Comparing minibinder variants against a putative Brucellaceae transcriptional regulator

The target was a putative transcriptional regulator from Brucellaceae.

Target sequence: MQIKVNIKARMAQAGIRNRELAPILGLNEPNTSLLINGKFKTISYEQMATLCKTLSCQPNDLFELVQ

Starting binder: SIYEPRAKRAARRLKNKLAEIRRELLDKKKKFPGSSRIQNKVRILRNLVDIISERLEAVKKDPSMSAKEKLDAINKLMDAALHIHERVRAIQ

Predicted complex (target, then binder):
């Protein structure tokens, strides 16, 4: 059981680039890349809210529990 | 600190740039009212502008950041705003 992270796909659909998102999250580009590819061990509620607002979606659009 | 006036000027320039981008987004929204594709682009880019504005205000008020750290963060936000502006001007 693990979480599939769909952030990168949603960014590509919206045409939002890592260099635009990184300063908004308060991260450098390498750490932003880790976050959007699901390589972070944690995500804060603030980061979640920022991603959802930026991509006009809900948390379950970005994170999917897979068996 | 020599960075405090620089950070204040950078914040003002960014705020003015964001206002300019918002006006251009409104113009694009009005120019293409029947295009759901363009309306979606405008909505997402407007959300980015609003989030940059919120981040700018948070940076300005952060007591844990030095003036140099504030300047560096604001310059990175300006770089993002400039890329967004290019995308707004490309809408057609």
């Amino acid at each position: 059981m693990q979480i599939k992270v769909n952030i990168k796909a949603r960014m590509a659909q919206a045409g939002i680039r890592n260099r635009e998102l990184a300063p908004i999250l308060g991260l450098n580009e390498p750490n932003t890349s880790l976050l959007i590819n699901g390589k972070f061990k944690t995500i804060s509620y603030e980061q979640m809210a920022t991603l959802c607002k930026t991509l006009s979606c809900q948390p379950n659009d970005l994170f999917e529990l897979v068996q | 600190s020599i960075y405090e006036p620089r950070a204040k000027r950078a914040a003002r320039r960014l705020k003015n740039k964001l206002a300019e981008i918002r006006r251009e987004l409104l113009d694009k929204k009005k120019k293409f009212p029947g295009s759901s594709r363009i309306q979606n682009k405008v909505r997402i880019l407007r959300n980015l502008v609003d989030i940059i504005s919120e981040r700018l205000e948070a940076v300005k008020k952060d007591p844990s950041m030095s003036a140099k750290e504030k300047l560096d963060a604001i310059n990175k936000l300006m770089d993002a705003a400039l890329h967004i502006h290019e995308r707004v001007r490309a809408i057609q």

All structures and binding outcomes here were predicted rather than measured, and experiments might disagree.

The first variant, R43K, changed an arginine on binder helix 2 that hydrogen-bonded to target S56. It came out behind the starting design, its parent, in the prediction, and could not be placed reliably on the target. Lysine kept the charge, so arginine's reach or hydrogen-bonding geometry may have mattered.

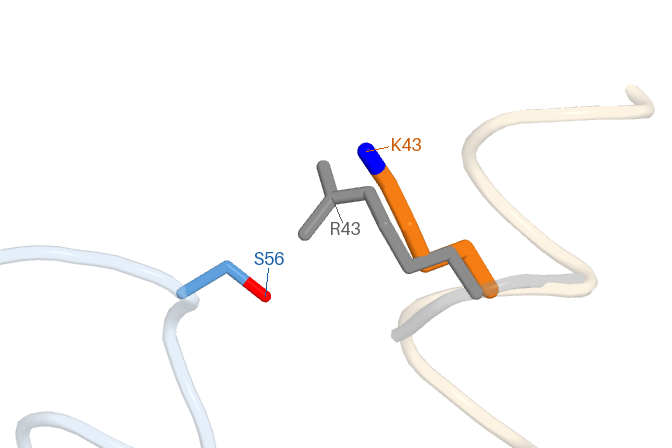
R43K beside target S56, with the old side chain gray, the new one orange and target residues blue. Throughout, dashed lines are the polar contacts of just the one model drawn; a bond that most other predictions lack is treated as absent in the text.

I84H replaced a helix 3 isoleucine that only grazed target E20. The prediction put it behind the parent, with an uncertain binding mode. So faint a contact explained little, though a polar ring may have fitted the local packing less well.

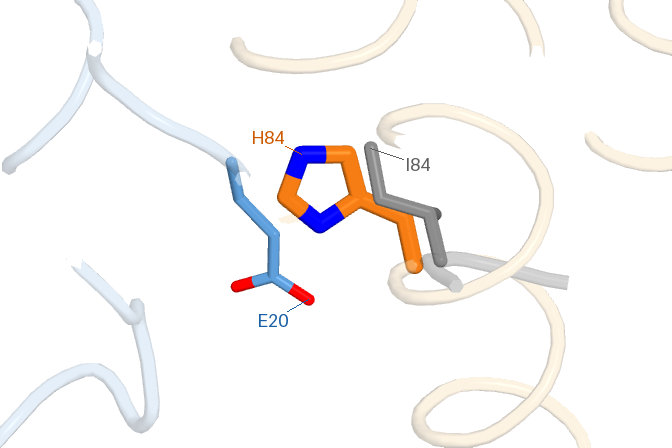
I84H near target E20.

On helix 2, L48R changed a leucine resting against target I16. This variant came out behind, with no dependable model of the complex. A charged side chain was probably a poor partner for that hydrophobic surface.

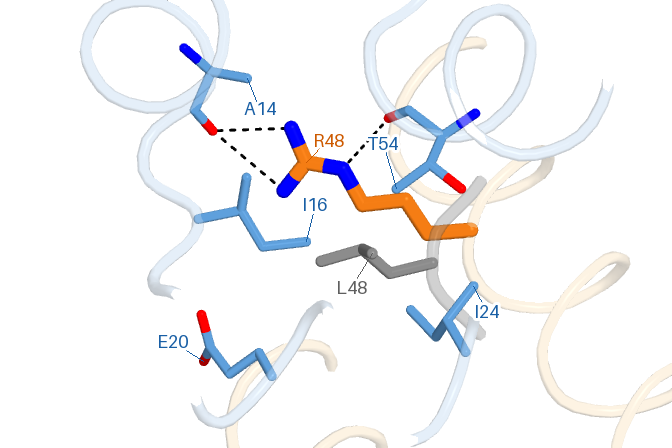
L48R among target A14, I16, E20, I24 and T54.

K76L swapped out a helix 3 lysine lying against target P23. It came out level with the parent and was not kept. The leucine only brushed P23, while binder A80 gained contact with that proline, so the two changes may have cancelled.

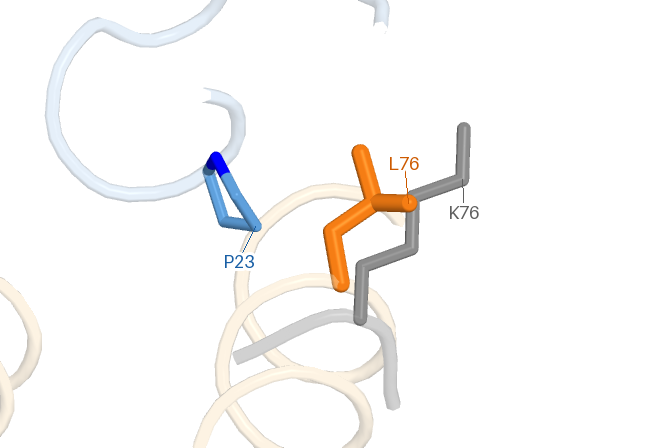
K76L next to target P23.

R55D reversed the charge of a helix 2 arginine in light contact with target P23, I24 and G26. It fell far behind in the prediction, and its placement was unreliable. Those light contacts did not account for so large a drop, although a short, charged carboxylate plausibly suited this nonpolar patch less than arginine's long hydrocarbon stem.

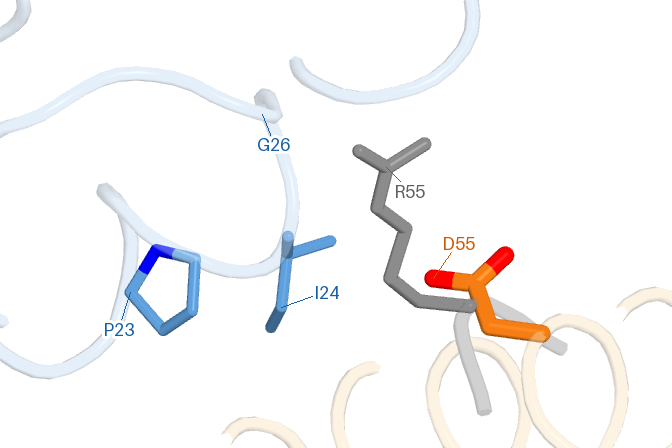
R55D with target P23, I24 and G26.

In D79Y, tyrosine replaced a helix 3 aspartate that formed a salt bridge with target R19. The variant came out behind. Its contacts could not be trusted, but losing the charge pair was a likely cause, perhaps along with the ring's bulk.

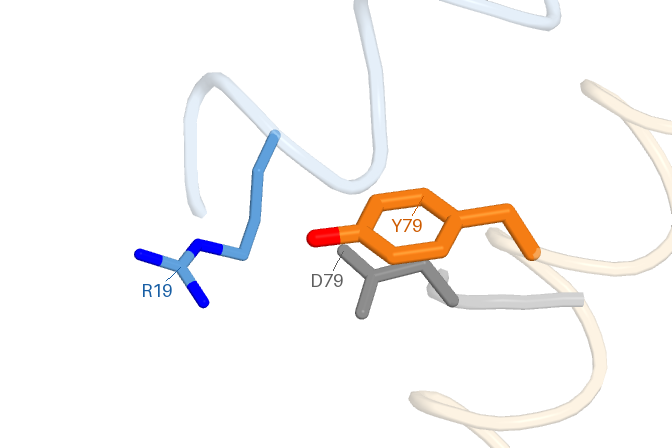
D79Y beside target R19.

N47V changed a helix 2 asparagine hydrogen-bonded to the backbone of target K53. The prediction placed it behind the parent without settling on a clear arrangement. Valine's side chain cannot hydrogen-bond, which probably cost the binder a polar anchor.

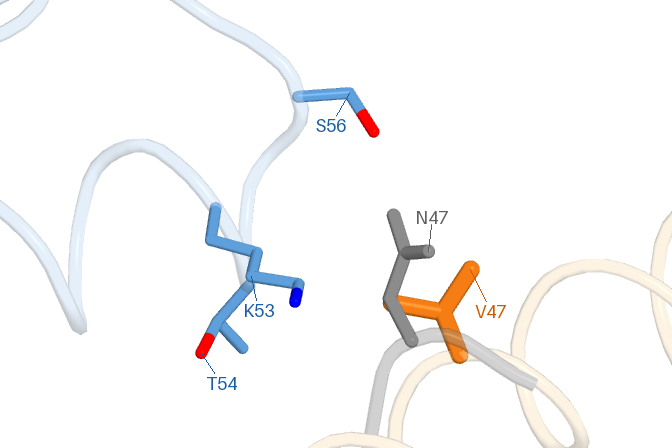
N47V near target K53, T54 and S56.

H83R replaced a helix 3 histidine that sat against target E20. The result was about even, so the parent stayed. The arginine only skimmed target R19, and binder L77 lost its packing with target P23. Meanwhile binder R55 settled against target I24 and hydrogen-bonded to its backbone and to target T50. Gains on helix 2 may have offset losses on helix 3.

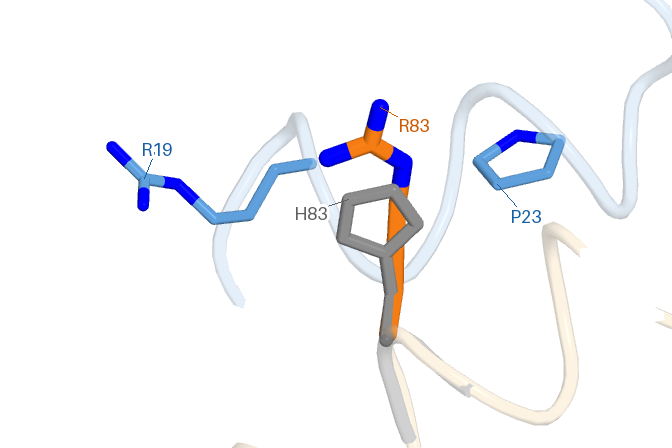
H83R with target R19 and P23, the old binder laid onto the new pose.

H83A cut the same histidine, with its contact to target E20, down to a methyl group. It came out behind and gave no convincing complex. Alanine presumably gave up the ring's contact without supplying a polar interaction in return.

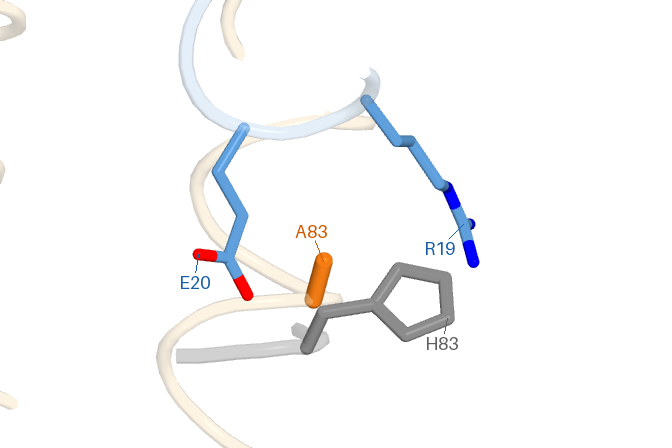
H83A near target R19 and E20.

H83D put an aspartate in place of that histidine against target E20. It came out ahead in the prediction and became the parent. D83 formed salt bridges with target R17 and R19 and lay against R19 and E20. Pairing with the arginines apparently outweighed both the nearby negative charge of E20 and the loss of the hydrogen bond from binder R43 to target S56. Judging this position by E20 alone would have suggested the opposite charge.

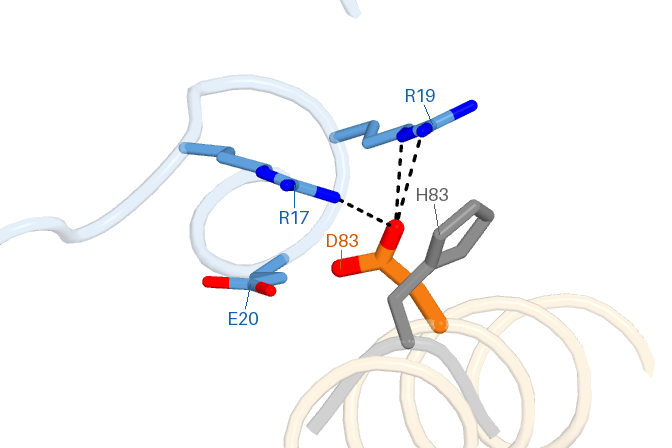
H83D among target R17, R19 and E20.

On the new parent, L77A shortened a helix 3 leucine that leaned on target P23. This one came out behind. Alanine hardly reached the proline, suggesting that the position needed a larger hydrophobic side chain to span the gap.

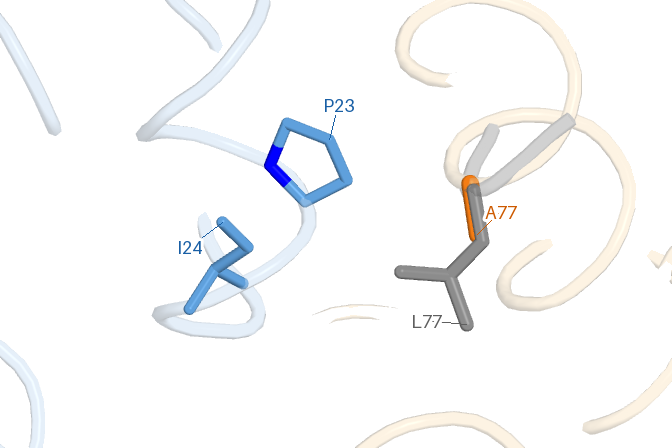
L77A beside target P23 and I24.

D83W exchanged the aspartate bridging target R17 and R19 for tryptophan. The prediction left it far behind the parent, with no trustworthy placement. A neutral indole could not keep those salt bridges, and its size may also have crowded the site.

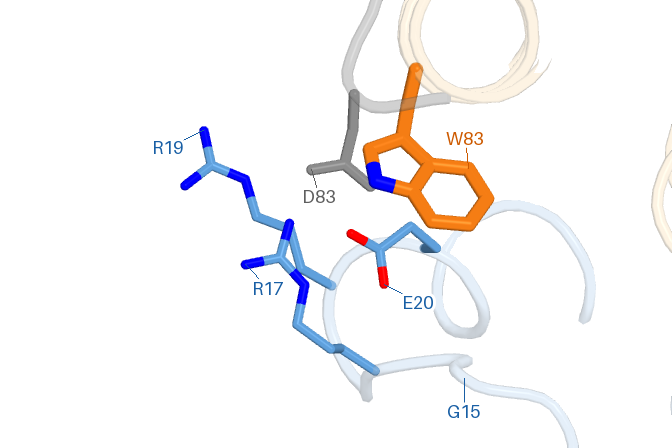
D83W with target G15, R17, R19 and E20.

I84S changed the isoleucine that, in this parent, rested against target E20. It came out behind. Serine made only marginal contact with E20, and binder L48 traded target I16 for E20. Together with I84H, this suggested that hydrophobic bulk suited position 84, even beside a glutamate, whose side chain offers nonpolar carbons as well as a charged tip.

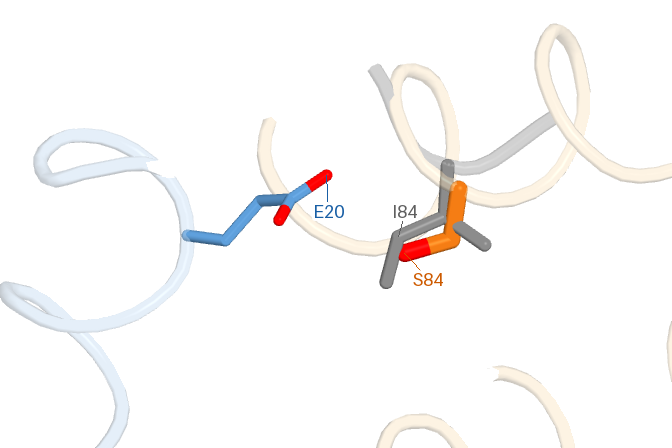
I84S next to target E20.

K76S replaced the helix 3 lysine, which by now only brushed target P23. The variant came out ahead and was carried forward, making the parent K76S+H83D. Both S76 and binder A80 sat against P23. Since leucine had made no difference on the earlier parent, small size, allowing a closer approach, seemed a better explanation than charge removal alone.

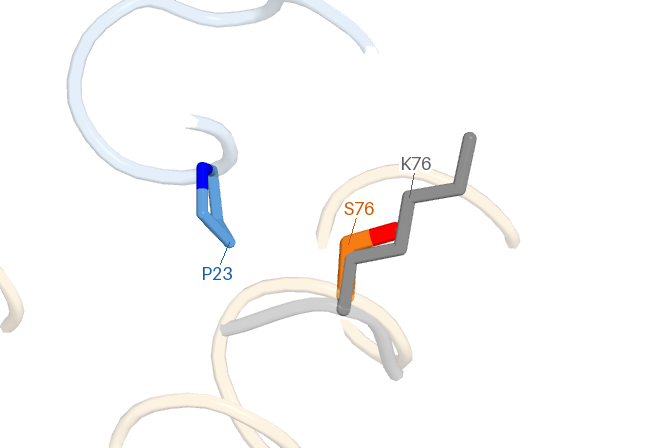
K76S beside target P23.

K30R changed a helix 1 lysine that had no consistent contact with the target. It tied with the parent in the prediction and was not retained. Arginine found no steady partner either, as might be expected for a conservative edit away from the interface.

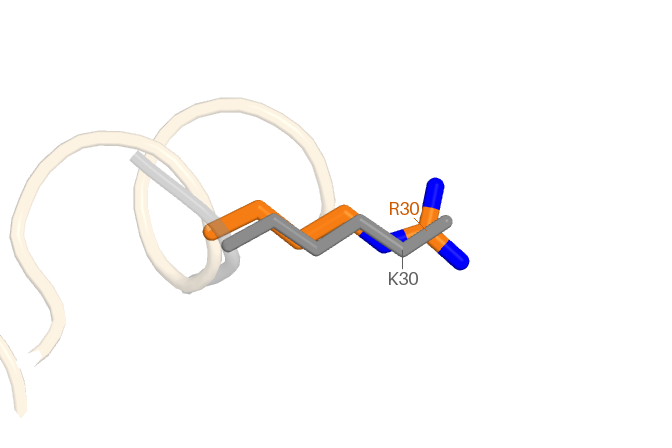
K30R, with no target residue near enough to draw.

I52A trimmed a helix 2 isoleucine in contact with target I24. It came out about level, leaving the parent unchanged. Alanine scarcely reached I24, but binder L77 picked up contact with it, which may have compensated.

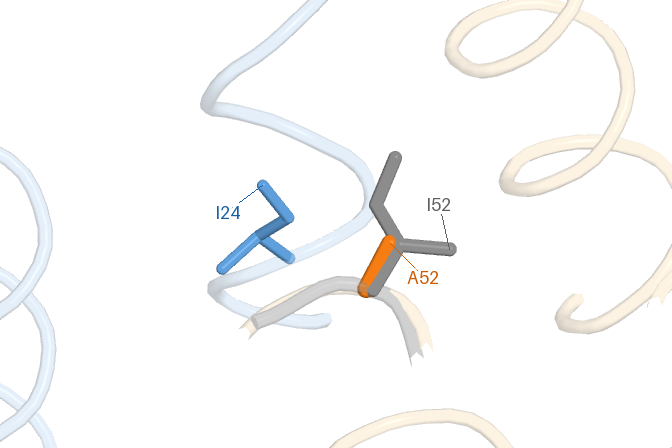
I52A near target I24.

I51G removed a helix 2 side chain that lay across target I24, K53 and T54. The prediction put it ahead, and it joined the parent. Glycine only grazed I24, but binder R43 regained its hydrogen bond to target S56, binder I44 gained packing with target I16, and binder N47 with target T54. On helix 3, A80 lost its packing with target P23, and D83 with target R19. Glycine usually destabilizes a helix, so the benefit may have come from removing bulk that kept neighboring residues from seating well.

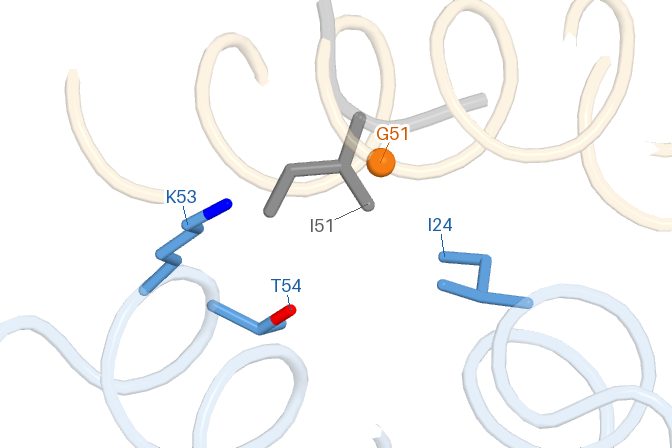
I51G with target I24, K53 and T54.

I44V shortened a helix 2 isoleucine nestled against target A14 and I16. It came out even and was not adopted. Valine kept both contacts, although binder L48 lost its packing with target T54. The smaller branched side chain appeared sufficient for this patch.

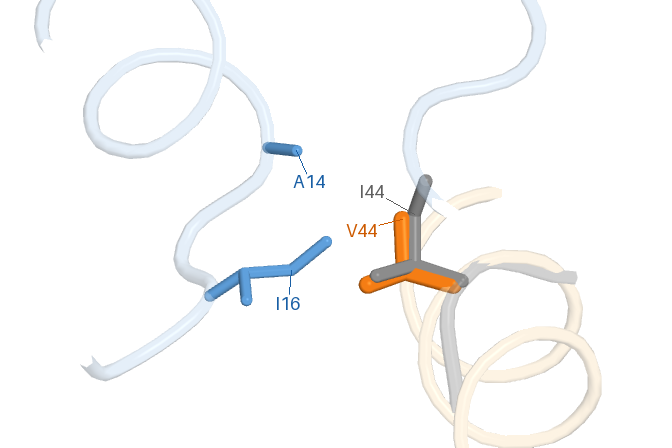
I44V beside target A14 and I16.

The best design overall was I51G+K76S+H83D, which came out far ahead of the start in the prediction and had a confidently modelled interface.

Final binder: SIYEPRAKRAARRLKNKLAEIRRELLDKKKKFPGSSRIQNKVRILRNLVDGISERLEAVKKDPSMSAKEKLDAINSLMDAALDIHERVRAIQ

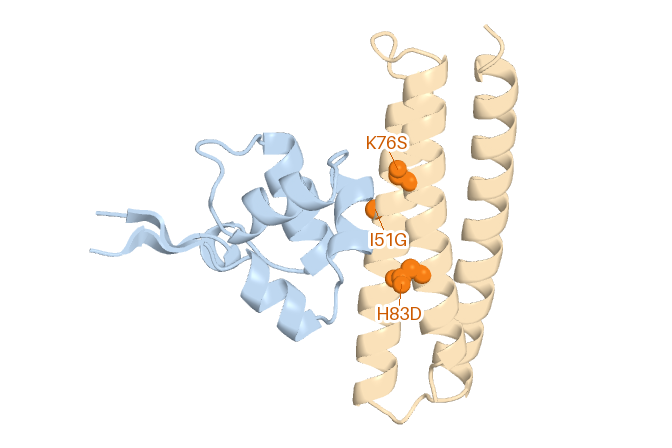
The final complex, with the target pale blue, the binder pale orange and the side chains that differ from the start as orange spheres.

Taken together, the predictions favored an interface carried by binder helices 2 and 3, with charges matched to the target's R17, R19 and E20. Aspartate was the best residue tried at binder position 83, where it paired with both arginines. Binder R87, which was never varied, formed a salt bridge with target E20 and a hydrogen bond to the backbone of target G15. On helix 2, the predictions favored keeping R43 and N47, both hydrogen-bonded to target S56 in the final model, with N47 also reaching the backbone of target T54. Binder E54, also untested, paired with target K53.

For packing, the predictions favored hydrophobic side chains at binder L48, against target I16, E20 and T54, at L77, against target P23, and at I84, against target E20. Binder position 44 accepted isoleucine or valine, and position 52 isoleucine or alanine. Small residues were preferred at 51 and 76, glycine and serine respectively, so filling more space did not always improve predicted binding.

The edits to avoid most, by these predictions, were aspartate in place of binder R55, which ended up against target I24, and tryptophan in place of D83. They also disfavored lysine at binder position 43, valine at 47, arginine at 48, alanine at 77 or 83, tyrosine at 79, and polar replacements at 84.